Reading a minibinder's interface with a bacterial PIN domain

The target, a bacterial PIN domain-containing protein: MRLLLDTHVLLWVRIDSPQLPVAFREAIADPDNIKLVSSITLAEVAVKRAVGKLRAPDDFAAGLESIGLDHLAFDHRHARTLDRLPLLHRDPFDRMLVAQAISEDVPFLTVDQHCLAYDVRTL

The starting design, a 77-residue minibinder: SEEEKLEKEFYEKLVEVAKFIYKKGNGKLMFEMIELFMKLLMNGVSAKELISDLEEFKRGVEKGKDNIEELQLLLIR

The two are predicted to dock like this:
């Protein structure tokens, strides 16, 4: 199945962090699963690093190809889904990722309770 | 490719403008700007146009505009 990774999950995968939940680690390690990273996540990391809200390696984007992730492209369907989301959470990156997961009908791998307030599937 | 270079340039400009707005103390406007420009990109507006639009947006903020509705008027074509 296709899985969309949120930014912290992706970071935890990248640095092999023990914070990564076991269920997520097992799903990501399964070769039958397709692990998606959004261009939204790349923009999120760049912006949040620049303003001091996130710590991540300078080469975060460059290392992603080596760990077998597929890119999720932007799509006007995602934009339409975003327009219908209630304003439960003000972070646009999180809402855009939630919109992509809903539009693509895939589990969104996140531990962020603000994202989980939306009607989005997870593991 | 030229489109890949322009898209990278768009993201660099987005970060530049976001940081500028954040340093002026307007985190709300920063997030609104990010959502606006990412939606425009998702709807197929070219990266080259968006770079120009970000420059215009930044100039509006420099001149003291501080809400998304005023700043969007600068981008109407």
């Amino acid at each position: 199945m296709r899985l969309l990774l949120d930014t912290h999950v992706l970071l935890w995968v990248r640095i092999d962090s023990p914070q990564l939940p076991v269920a997520f680690r097992e799903a990501i390690a399964d070769p039958d699963n397709i692990k998606l990273v959004s261009s939204i996540t790349l923009a999120e990391v760049a912006v949040k690093r620049a303003v001091g809200k996130l710590r991540a390696p300078d080469d975060f984007a460059a290392g992603l190809e080596s760990i077998g992730l597929d890119h999720l492209a932007f799509d006007h369907r995602h934009a339409r889904t975003l327009d219908r989301l209630p304003l439960l959470h003000r972070d646009p990156f999180d809402r855009m990722l939630v919109a992509q997961a809903i539009s693509e009908d895939v589990p969104f791998l996140t531990v962020d309770q603000h994202c989980l307030a939306y009607d989005v599937r997870t593991l | 490719s030229e489109e890949e270079k322009l898209e990278k340039e768009f993201y660099e400009k987005l970060v530049e403008v976001a940081k500028f707005i954040y340093k002026k103390g307007n985190g709300k406007l920063m997030f609104e700007m990010i959502e606006l420009f990412m939606k425009l990109l998702m709807n197929g507006v070219s990266a080259k146009e968006l770079i120009s639009d970000l420059e215009e947006f930044k100039r509006g903020v420099e001149k003291g505009k501080d809400n998304i509705e005023e700043l969007q008027l600068l981008l109407i074509r």

The site on the target is mostly helical. It includes a nonpolar stretch from A43 to V51, hydrophobic residues such as F74, L82, P92, F93 and M96, and the charged K53, D83, R90 and R95. The binder faces it with its first two helices.

Every structure and binding effect described here is computed, not measured. Each trial makes one substitution in the template, meaning the best binder so far.

1. Q: Binder A18, in helix 1, only grazes target V47. What does A18M do? A: It is predicted to impair binding, so alanine stays. The variant has no reliable placement on the target, and one plausible reason is that methionine needs more room than this gap offers.

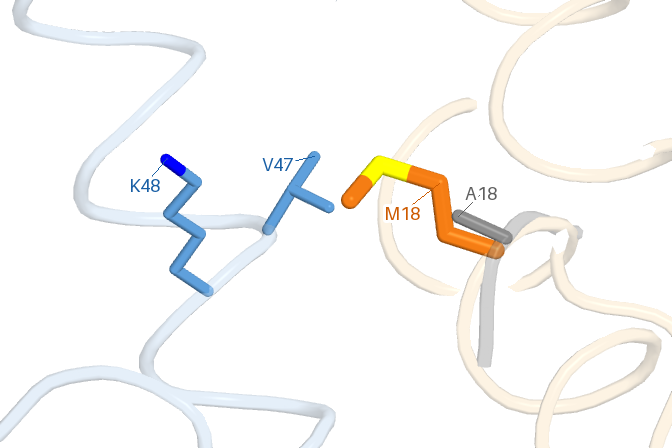
A18M laid onto the template's pose near target V47 and K48, with the old side chain gray, the new one orange and target residues blue. The close-ups each come from a single predicted structure, whose polar contacts are dashed; the text goes by what most predictions agree on, which may be fewer bonds.

2. Q: Binder K39, in helix 2, rests against target L82 and forms a salt bridge with target D83. How does K39Y fare? A: The prediction is impaired binding, and the template stands. No dependable complex emerges. Tyrosine offers a nonpolar surface but no positive charge, so the loss of the salt bridge may be responsible.

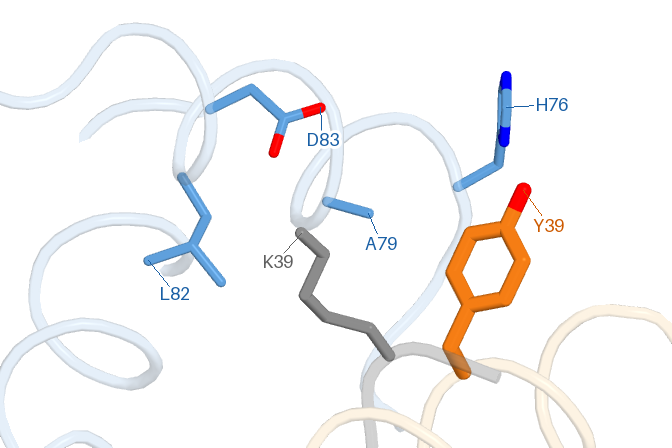
K39Y with target H76, A79, L82 and D83.

3. Q: Binder E35, in helix 2, touches target L82 and P92 and pairs with target R95. What about E35W? A: This substitution is predicted to impair binding and is dropped. How the variant would dock is unclear. Tryptophan cannot form the salt bridge to arginine, and its double ring may also be hard to accommodate.

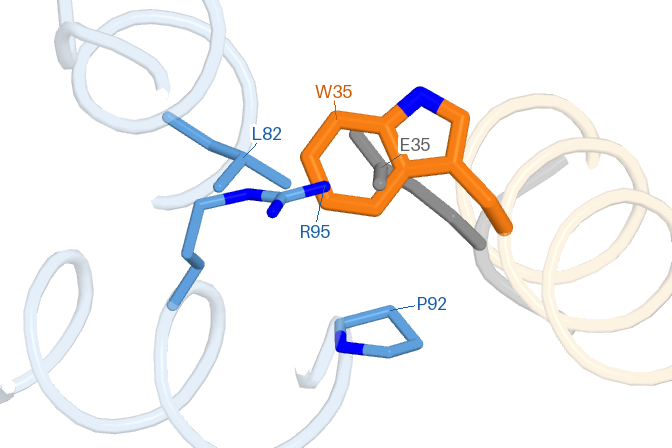
E35W with target L82, P92 and R95.

4. Q: Binder Y22, in helix 1, lies against target V51 and K53. What follows from Y22K? A: Binding is predicted to be impaired, so tyrosine remains. The new contacts are uncertain, but lysine gives up a broad ring for packing and may be repelled by the target's own lysine.

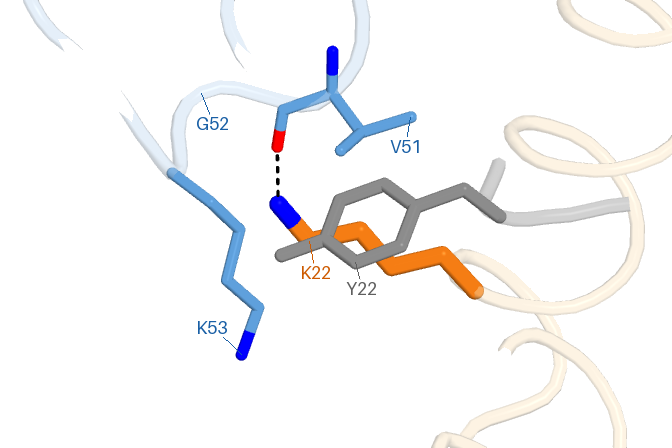
Y22K with target V51, G52 and K53.

5. Q: Binder L14, in helix 1, makes no consistent contact with the target. What is the effect of L14F? A: It is predicted to impair binding, and leucine is kept. With no trustworthy bound structure for the variant, contacts do not explain the result.

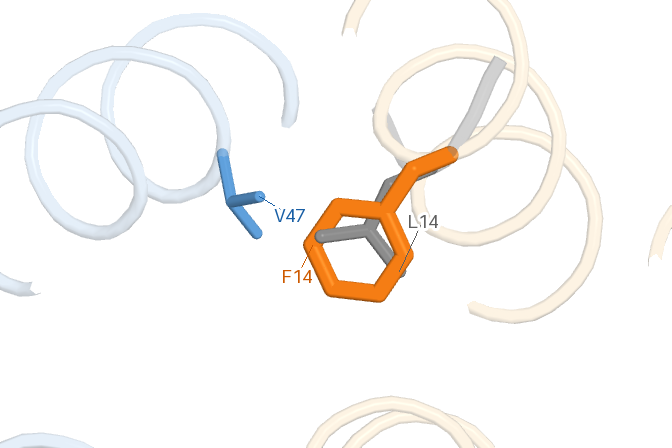
L14F with target V47.

6. Q: Binder K39 touches target L82 and pairs with target D83. How does K39L compare? A: Leucine is predicted to impair binding and is not adopted. The variant finds no clear binding position. Leucine should suit a neighbouring leucine, so this result, like that for tyrosine, suggests that the positive charge matters.

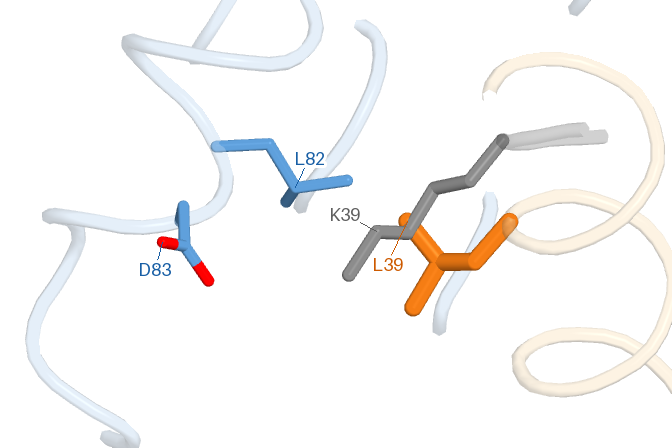
K39L with target L82 and D83.

7. Q: Binder Y11, in helix 1, covers target A43. What happens with Y11E? A: The computed effect is to impair binding, leaving the template unchanged. The variant cannot be placed with confidence. Glutamate is probably a poor cover for a nonpolar patch, since shielding a charge from water is costly.

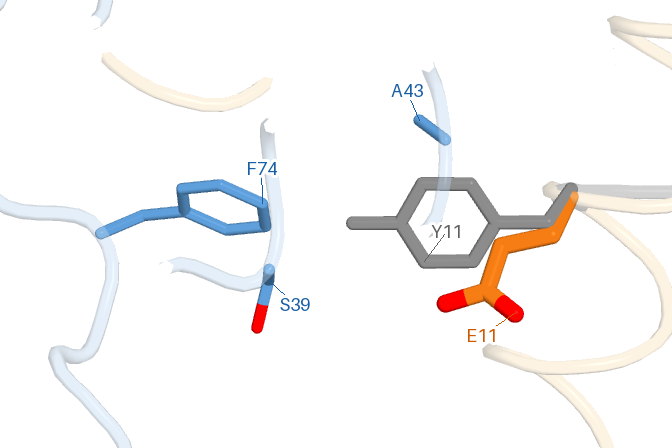
Y11E laid onto the template's pose near target S39, A43 and F74.

8. Q: Binder M42, in helix 2, contacts target F74, A79 and M96. What does M42F do? A: Predicted binding is about the same, so methionine stays. The ring keeps target F74 and reaches target I40 in place of the other two. Binder F31 picks up target D91, while binder M38 loses target F74. These gains and losses may simply cancel.

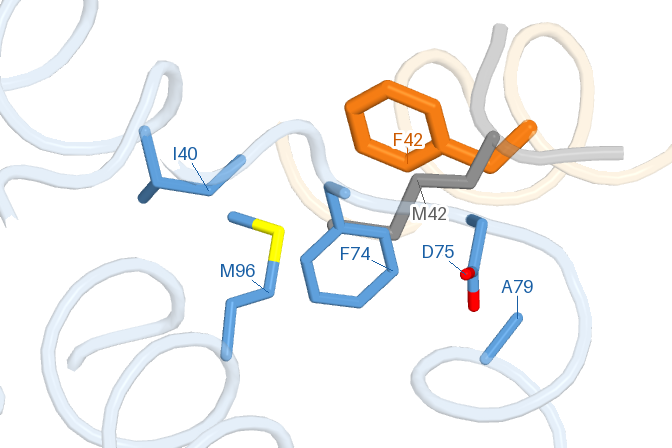
M42F with target I40, F74, A79 and M96.

9. Q: Binder V15, in helix 1, sits against target A46 and V47. How does V15A fare? A: It is predicted to improve binding greatly, and the variant becomes the template. Alanine keeps both contacts, while binder L14, K19 and M38 now meet target V47, A50 and A43, respectively. Branched valine may have been propping the surfaces apart, whereas a lone methyl group lets them settle together. Alanine also generally favors a helix more than valine does.

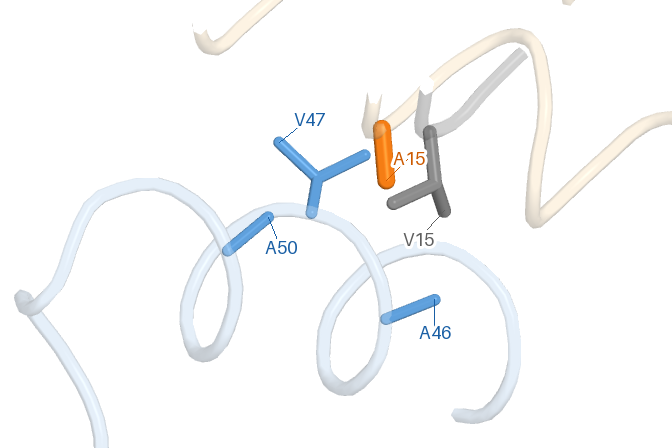
V15A with target A46, V47 and A50.

10. Q: Binder M38, in helix 2, now lies among target I40, A43, F74 and M96. What about M38Q? A: This is predicted to impair binding severely, and methionine is retained. No reliable bound arrangement appears. Glutamine is similar in length, but its polar amide probably lacks hydrogen-bond partners in so hydrophobic a patch.

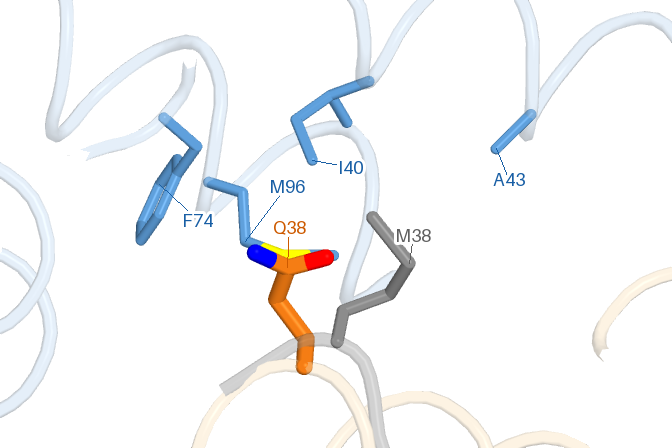
M38Q with target I40, A43, F74 and M96.

11. Q: Binder N43, in helix 2, lightly brushes target H76 and A79. What follows from N43S? A: Serine is predicted to impair binding sharply, so asparagine stays. The variant's position on the target is unresolved, and the faint original contacts do not account for so large an effect.

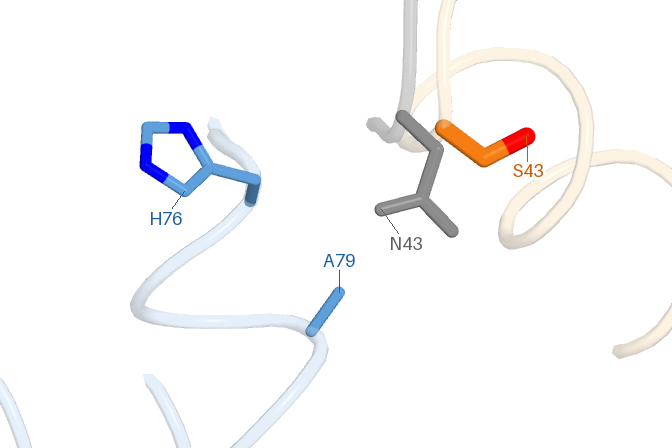
N43S with target H76 and A79.

12. Q: In the template carrying V15A, binder K39 still meets target L82 and D83. What does K39L do here? A: It is predicted to impair binding greatly and is set aside. Again there is no convincing complex. The added packing elsewhere apparently cannot stand in for the salt bridge.

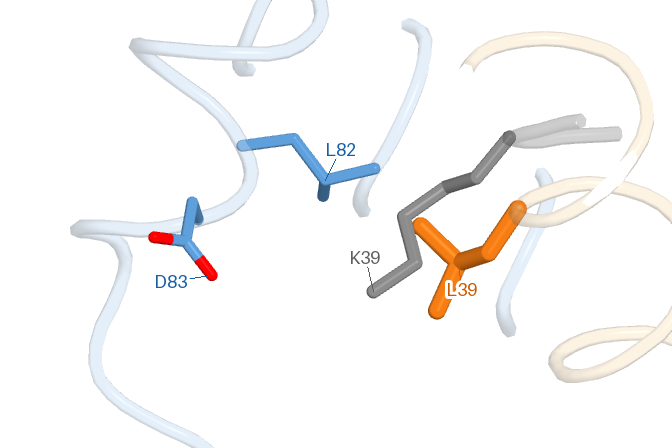
K39L beside target L82 and D83.

13. Q: Binder F31, in helix 2, leans on target R90 and P92. How does F31M compare? A: It is predicted to leave binding essentially unchanged, and phenylalanine remains. Methionine holds on to target P92 but loses target R90, which suggests that covering the proline is this position's main job.

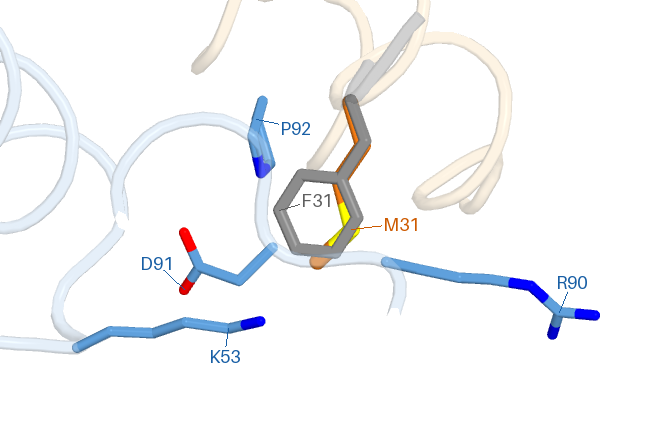
F31M with target K53, R90, D91 and P92.

14. Q: Binder G27, in helix 2, has no lasting contact with the target. What is the effect of G27E? A: The substitution is predicted to improve binding by a wide margin and is carried forward. Glutamate forms a salt bridge with target K53, a loop residue that glycine has no side chain to reach. That charge pair is the likely reason, and replacing flexible glycine may also steady the helix.

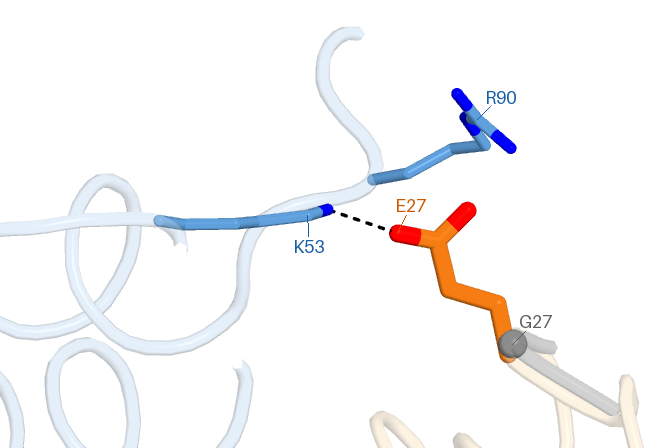
G27E with target K53 and R90.

15. Q: Binder M42 now touches target F74, and its backbone hydrogen-bonds to the backbone of target H76. What happens with M42A? A: Alanine is predicted to improve binding and joins the template. It keeps both interactions and adds target D75. Elsewhere, binder A18 settles against target V47, and binder E35 comes near the like-charged target D83. A short side chain may let the backbones fit more snugly, an advantage that neither methionine nor phenylalanine would offer.

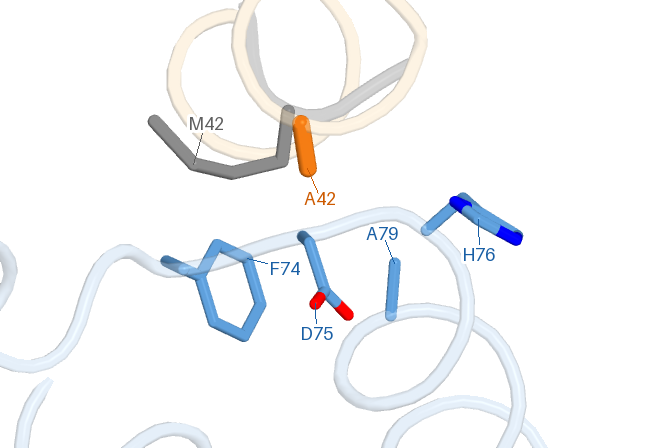
M42A with target F74, D75, H76 and A79.

16. Q: With G27E and M42A in place, binder F31 still contacts target R90 and P92. What does F31M do now? A: Predicted binding hardly moves, and the template stands. Methionine again keeps only target P92, and binder E35 is no longer close to target D83. Either hydrophobic side chain seems adequate here.

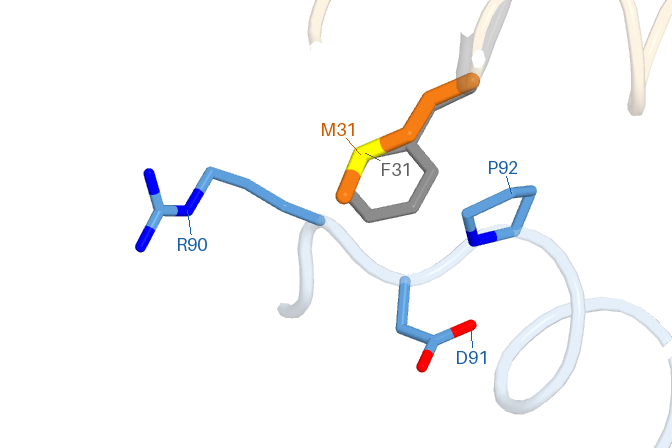
F31M with target R90, D91 and P92.

17. Q: Binder I34, in helix 2, nestles against target P92 and F93. How does I34Y fare? A: It is predicted to impair binding severely, so isoleucine stays. Tyrosine keeps both contacts, adds target A43 and M96, and hydrogen-bonds to the backbone of target I40. Binder F31, E35 and M38 gain target F93, M96 and I40, respectively, and binder E35 is no longer near target D83. These apparently favorable changes do not explain the outcome, though fitting in the larger ring might strain the interface.

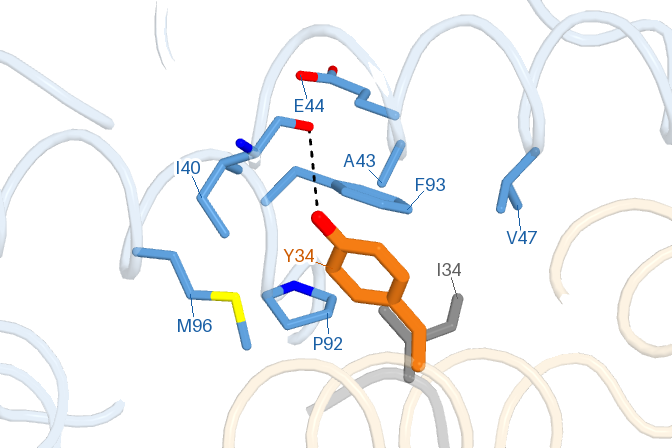
I34Y with target I40, A43, P92, F93 and M96.

The best design overall carries V15A, G27E and M42A, and is predicted to bind far better than the starting design. Its interface is modelled with confidence, and in it binder E27 pairs with both K53 and R90 of the target.

Its sequence: SEEEKLEKEFYEKLAEVAKFIYKKGNEKLMFEMIELFMKLLANGVSAKELISDLEEFKRGVEKGKDNIEELQLLLIR

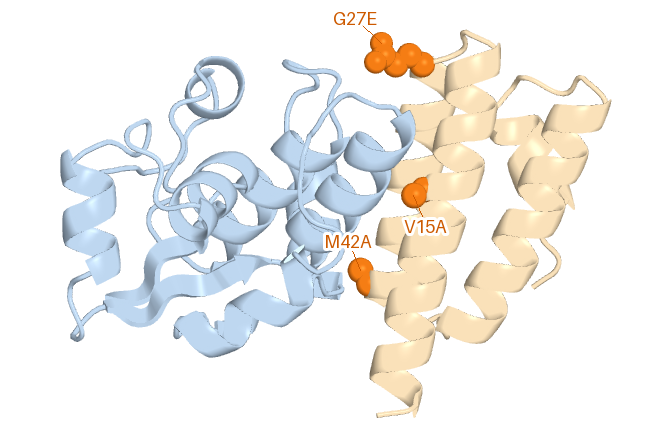
The whole final complex, with the target pale blue, the binder pale orange and the side chains that differ from the start as orange spheres.

So what does this target want from a binder? The predictions favor small side chains where the surfaces appear to come close: alanine at binder positions 15 and 18, facing the target helix around V47, and at position 42, beside target F74 and D75. Around these they favor nonpolar packing, with binder Y11 on target L42 and A43, binder Y22 on target V51 and K53, binder I34 on target P92 and F93, and binder M38 among target A43, F74 and M96. Binder position 31 can cover target P92 with either phenylalanine or methionine.

The predictions also favor complementary charges: glutamate at binder position 27 for target K53 and R90, glutamate at 35 for target R95, and lysine at 39 for target D83. On the binder, they argue against trading the charges at 35 and 39 for hydrophobic groups, putting glutamate at 11, lysine at 22 or glutamine at 38, and adding bulk at 14, 18 or 34. They also prefer asparagine to serine at binder position 43, for reasons the contacts leave open.